Mutating a minibinder against pyrrolidone-carboxylate peptidase

The site on pyrrolidone-carboxylate peptidase from Saccharolobus islandicus posed a problem of mixed chemistry. Its helices present acidic and amide side chains right beside leucines and a phenylalanine, so a binder has to cover nonpolar surface among groups that are costly to strip of water. Every structure and every change in binding described here was predicted by computation, and none was measured.

Target sequence: MTVLLFGFEPFLEYKENPSQLIVEALNGSTILKEEVKGVILPVEYEKIEDLIVTKIREMKPILTLGIGVAPGRAKITPEKIAINYKYSREGDNAGKKYKGEKIDPLGQDGIFTNIPVEDLVDLLNENGIPAELSLSAGSYLCNNAMYIIIREARKYNSLGGFIHVPLHESYAARIQRPIPSMSLDTMIRGIRLSMEFILTNKKENLTFS

Starting minibinder: SSPAQRARNAQRRAVLTFLIRQTAVRIKEVKAKLKRARKSGASGRKIRRLEFLLRHLQRALPRLRAQLEEVNNQ

Structure prediction before any mutation:
């Protein structure tokens, strides 16, 4: 069985993306006898759905987890909900932008992840890794990817979710103004711990009370 | 062994010693949290989460100690 881990290429003014670095560091590793397969998504509205759908269909992973950077956040933020909405003031890396279109014309307005995000927040904090729950993944590529991940994971009776991370410390050191950051090593450890927990408790999260 | 190798080993011993201490402190903290949670009748979900974390930390400690022992034998 496989864990599918998505990260993003750099975008806008950001010349590096910690989600790419985290995914690259974890790619090919093993967690509870499951191989981690890392994939870097383009920051392009027109490309991400087909890439995510194709990878999930081909690999049928037990867990699909997206990682994205949220500049300005100081903590790891597991995301509760994806919204069926594309809206951005800036274009993507191909110049495309949207002003309120649906991701899935036939889909629900909002869908909850089936990974245990509340437990992940508590677990990370109990292990000294700053975390808090997020109720908004935005309306740009990260929310778009999250929506598709959750929808496709449900189709295959698997787990799907998304976690936002701060900027990494070495990048923040090159910025002259104050900006929140977290060490890349801490973020890698936090994501690995999160995946291990999710896999250990997968039956509970796929079962409804 | 070379002076460069001895310096690398000394640095590695220092890092491993710190990690072992930090892990041991966290184990004590999680054990205390788990004891309080059981005594106060916390949810089964919270108990299982703390038990998971304790097992995770307890598995890490002997691995770190083995790494330190390897460095000490060089």
């Amino acid at each position: 069985m496989t864990v599918l881990l998505f990260g993003f290429e750099p975008f806008l003014e950001y010349k590096e993306n910690p989600s790419q670095l985290i995914v690259e560091a974890l790619n090919g590793s093993t967690i509870l006898k499951e191989e981690v397969k890392g994939v870097i998504l383009p920051v392009e509205y027109e490309k991400i759905e087909d890439l995510i759908v194709t990878k999930i269909r081909e690999m049928k992973p037990i867990l699909t987890l997206g990682i994205g950077v949220a500049p300005g956040r100081a903590k790891i933020t597991p995301e509760k909900i994806a919204i069926n909405y594309k809206y951005s003031r800036e274009g993507d890396n191909a110049g495309k932008k949207y002003k309120g279109e649906k991701i899935d014309p036939l889909g629900q307005d909002g869908i909850f992840t089936n990974i245990p995000v509340e437990d992940l927040v508590d677990l990370l904090n109990e292990n000294g890794i700053p975390a808090e729950l997020s109720l908004s993944a935005g309306s740009y590529l990260c929310n778009n990817a999250m929506y598709i991940i959750i929808r496709e994971a449900r189709k295959y009776n698997s787990l799907g979710g998304f976690i936002h991370v701060p900027l990494h410390e070495s990048y923040a050191a090159r910025i002259q103004r104050p900006i929140p950051s977290m060490s890349l090593d801490t973020m890698i450890r936090g994501i690995r711990l999160s995946m291990e927990f999710i896999l250990t408790n997968k039956k509970e999260n796929l079962t409804f009370s | 062994s070379s002076p460069a190798q001895r310096a690398r080993n000394a640095q590695r011993r220092a890092v491993l010693t710190f990690l072992i201490r930090q892990t041991a402190v966290r184990i004590k903290e999680v054990k205390a949290k788990l004891k309080r949670a059981r005594k106060s009748g916390a949810s089964g979900r919270k108990i299982r989460r703390l038990e998971f974390l304790l097992r995770h930390l307890q598995r890490a400690l002997p691995r770190l100690r083995a790494q330190l022992e390897e460095v000490n034998n060089q």

The starting binder engaged the target mainly through helix 2. Its R45, R48, R49 and R59 formed salt bridges with target acids, while L50, F52, L53 and H56 lay against the site. Binder R26, on helix 1, rested against target N127. Each new design was made from the best design so far.

The first mutation, L57N on helix 2, was expected to leave affinity about the same. The leucine had only grazed target N127, and the asparagine hydrogen-bonded to it. Elsewhere, binder R26 and K33 gained hydrogen bonds, but R26 came near the like charge of target R189, and binder R48 lost its salt bridge to target E204. These and smaller packing losses may have cancelled the gains. The starting design was retained.

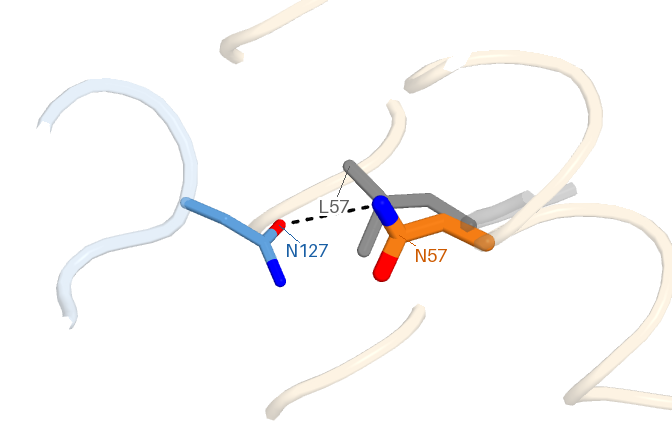
L57N beside target N127, with the old side chain in gray, the new one in orange and the target in blue. Each close-up shows one of several predicted models, with close polar atoms joined by dashes; the discussion ignores those that don't recur across predictions.

Together, R26Q and K33F on helix 1 and L53S and H56L on helix 2 were expected to reduce affinity greatly. The binder could no longer be placed reliably, leaving no new contacts to inspect. Serine may have been too small to replace L53 against target L123, E126 and N127, and leucine could not reproduce the hydrogen bond from H56 to target E196. No single mutation could be blamed, and all were dropped.

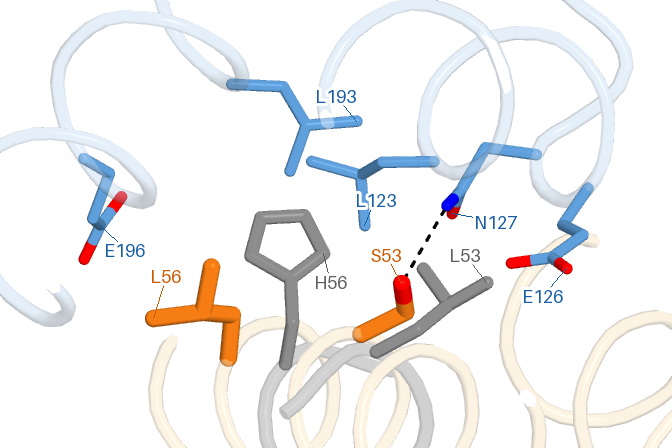
L53S and H56L with target L123, E126, N127, L193 and E196.

L50M, on helix 2, was expected to hurt binding. The leucine had leaned on target E126, and with methionine the binding arrangement became uncertain. A longer, more flexible side chain might have fitted less well, but the contacts did not establish a cause. Leucine stayed.

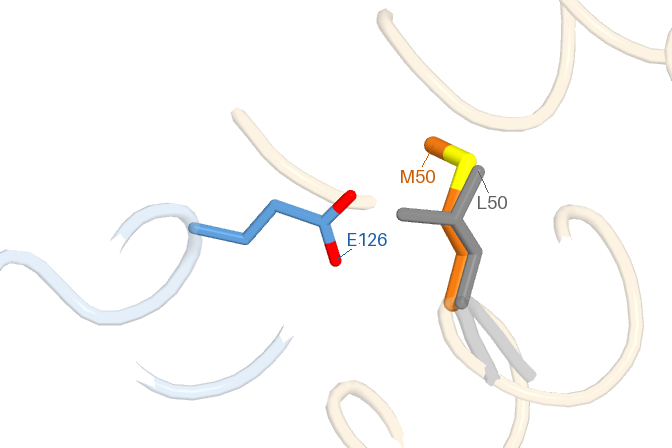
L50M next to target E126.

The next design carried L53N on helix 2 and was expected to enhance affinity. Leucine had touched target L123, E126 and N127. Asparagine kept the contact with L123 and hydrogen-bonded to both polar residues, which suggested that an amide of similar size better suited this boundary between nonpolar and polar surface. Binder K33 also gained a salt bridge to target E126, although binder R49 and L50 lost some packing and H56 lost its hydrogen bond to target E196. This became the best design so far.

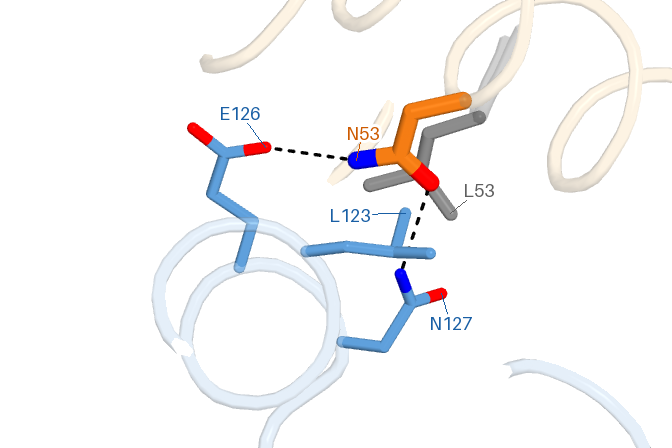
L53N among target L123, E126 and N127.

A turn further along helix 2, H56Y was expected to help slightly. Both rings lay against target L193, and no new partner appeared. The larger tyrosine ring may have covered that leucine more fully. The mutation was carried forward.

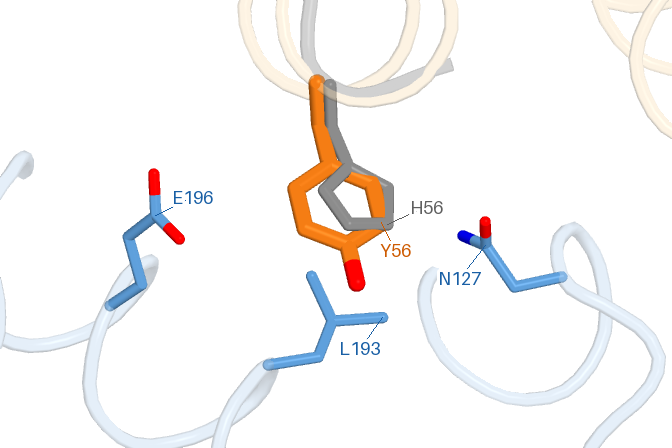
H56Y with target N127, L193 and E196.

A design combining R26A on helix 1 with R49W, F52L and Y56R on helix 2 was expected to hurt binding severely. It gave no dependable model of the complex. Binder R49 had paired with target D119, D122 and E126, an acidic cluster whose charge tryptophan cannot balance. The design also removed the aromatic rings beside target L193 and the arginine beside target N127. Any of these losses could have contributed, and the set was discarded.

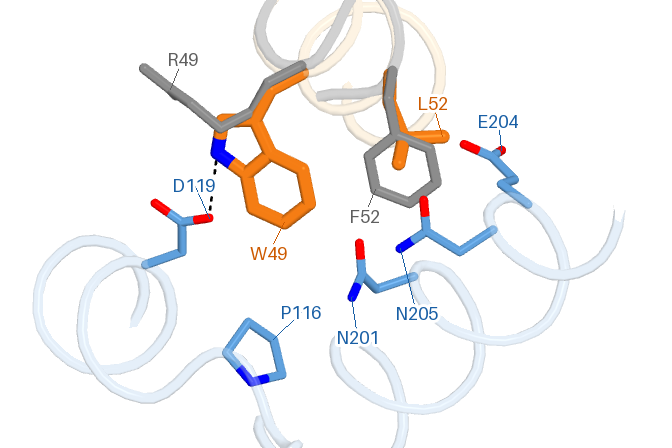
R49W and F52L, with the old binder laid onto the new pose, near target P116, D119, N201, E204 and N205.

Little change in affinity was expected from R48Q, L57N, R63Q and R65K, all on helix 2. Position 48 exchanged its salt bridge with target E204 for a hydrogen bond and packing with target N201, and N57 again bonded to target N127. Binder R26 bonded to the backbone of that asparagine but approached the positive target R189. Positions 63 and 65 had no lasting target contact before or after. The exchanges appeared roughly even, and none was kept.

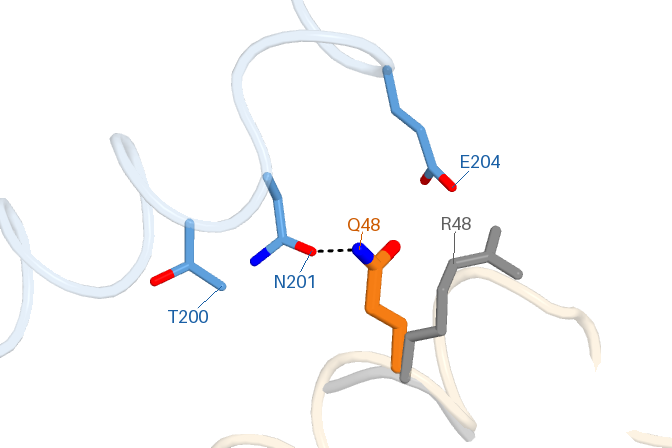
R48Q with target T200, N201 and E204.

On helix 1, V15Q was expected to enhance affinity slightly. Neither side chain held a steady contact with the target, so the interface did not explain the gain. Glutamine generally suits a helix better than the beta-branched valine does, and it may have steadied the binder's fold. It joined L53N and H56Y in the best design so far.

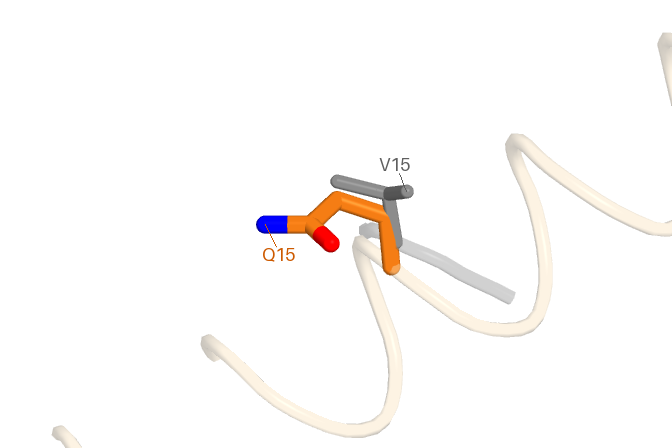
V15Q, with no target residue close enough to be drawn.

The reversion Y56H was expected to reduce affinity slightly. Histidine still reached target L193, as tyrosine had. The result agreed with the earlier comparison at this position and with a small advantage for the larger ring, so tyrosine remained.

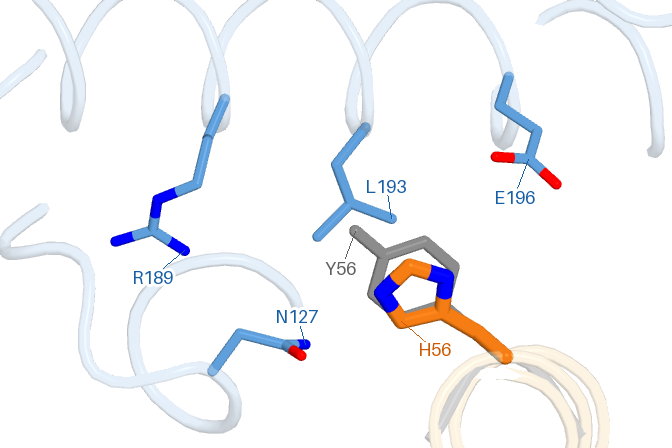
Y56H with target N127, R189, L193 and E196.

Made alone, F52L was expected to cause a large loss of affinity. From helix 2, the phenylalanine had nestled among target L123, L193, E196, F197 and T200, and with leucine the binder had no well-defined placement. Leucine is also hydrophobic, but it probably lacked the reach and flat face needed to span this patch. This mutation could by itself have accounted for the earlier combined design that contained it, though the other changes there might also have hurt. Phenylalanine was retained.

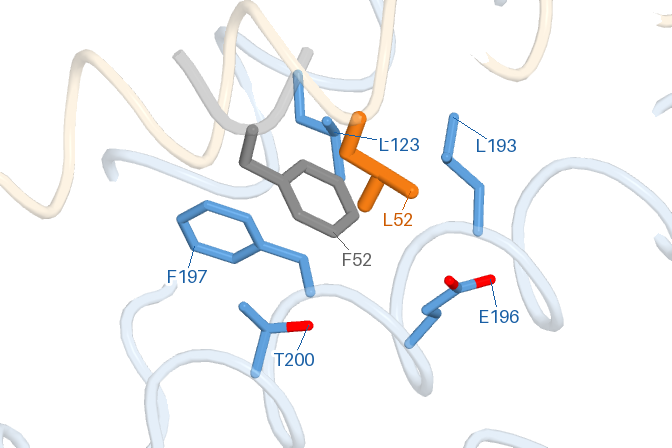
F52L among target L123, L193, E196, F197 and T200.

R59Q, further along helix 2, was expected neither to help nor to hurt appreciably. The salt bridge to target E196 disappeared, and glutamine found no steady partner. Binder Y56 gained contact with that glutamate, while binder R45 lost a hydrogen bond to target N205. The bridge seemed dispensable, perhaps because the tyrosine compensated, but the mutation was not adopted.

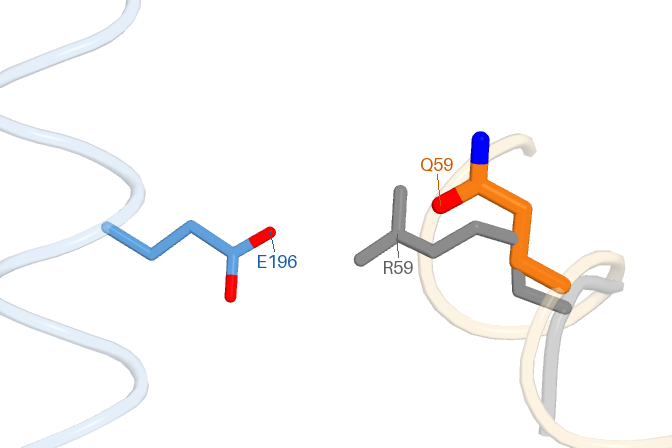
R59Q beside target E196.

Back on helix 1, K33V was expected to reduce affinity. Lysine had formed a salt bridge with target E126, whereas the short, neutral valine made no lasting contact. The lost charge pair was the likeliest cause, and valine's poor fit in helices may have added to it. Lysine stayed.

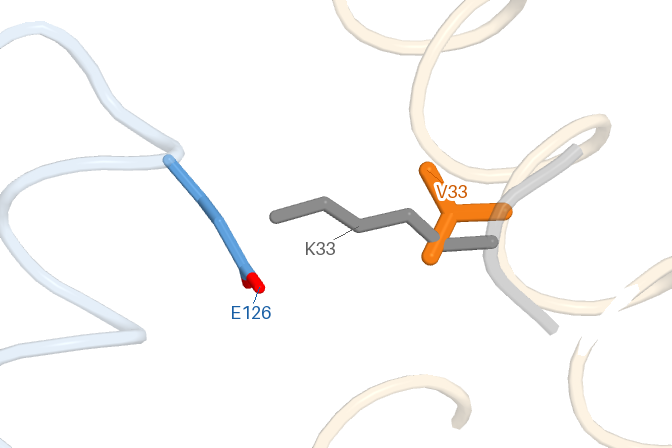
K33V with target E126.

The combination of E29R and K35A on helix 1 with L57N and E69A on helix 2 was expected to help slightly. N57 replaced leucine's glancing contact with a hydrogen bond to target N127, and binder Y56 gained contact with target E196. Positions 29, 35 and 69 had no steady target partners in either form. Their mutations made the binder more positive overall, which might have suited the acidic site. Since L57N had brought no clear gain in earlier designs, it could not be given the credit here. All four mutations entered the best design so far.

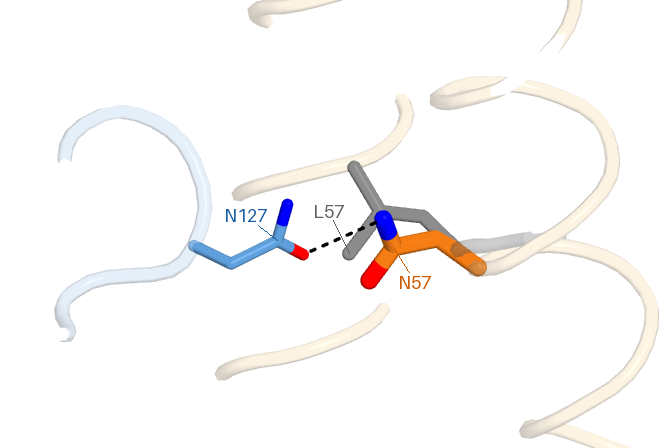
L57N next to target N127.

On this new background, Y56H was expected to hurt, though with some doubt. Tyrosine had touched both target L193 and E196, while histidine touched only L193. Added packing between binder K33 and target E126 apparently did not make up for the smaller ring. Tyrosine was kept.

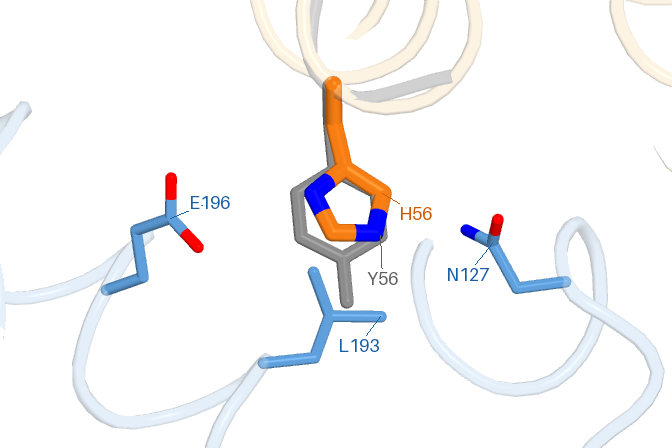
Y56H with target N127, L193 and E196.

The best design overall carried V15Q, E29R, K35A, L53N, H56Y, L57N and E69A. It was expected to have much higher affinity than the starting binder, and its interface was modelled with moderate confidence.

Final sequence: SSPAQRARNAQRRAQLTFLIRQTAVRIKRVKAKLARARKSGASGRKIRRLEFNLRYNQRALPRLRAQLAEVNNQ

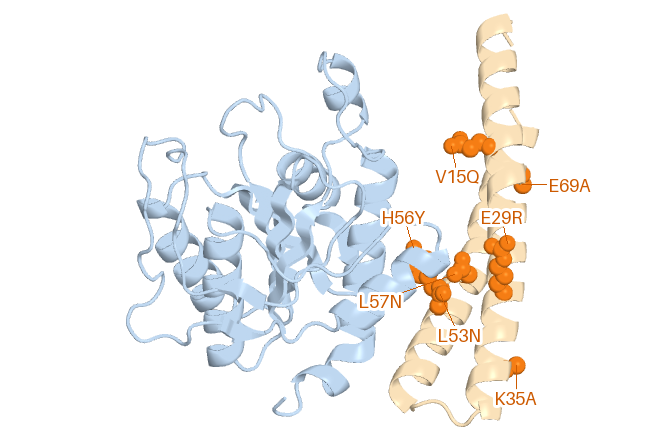
The whole final complex, with the target in pale blue, the binder in pale orange and the side chains that differ from the start as orange spheres.

For this target, the predictions favored an aromatic center bordered by amides and positive charges. On the binder, that meant phenylalanine at 52 over target L123, L193 and F197, and a mild preference for tyrosine over histidine at 56. Asparagine at 53 touched target L123 while hydrogen-bonding to E126 and N127. Asparagine at 57 also bonded to target N127, but showed no benefit alone.

The favored designs met target D119, D122 and E126 with binder R49, supported by K33 at E126, and met target E204 with binder R45 and R48. None of those arginines was mutated alone, so their individual worth remained an inference, and the salt bridges from binder positions 48 and 59 looked replaceable. Away from the interface, glutamine at 15 was slightly preferred. The predictions argued against shrinking F52 to leucine, replacing K33 with valine or exchanging L50 for methionine, and against stripping several central contacts at once.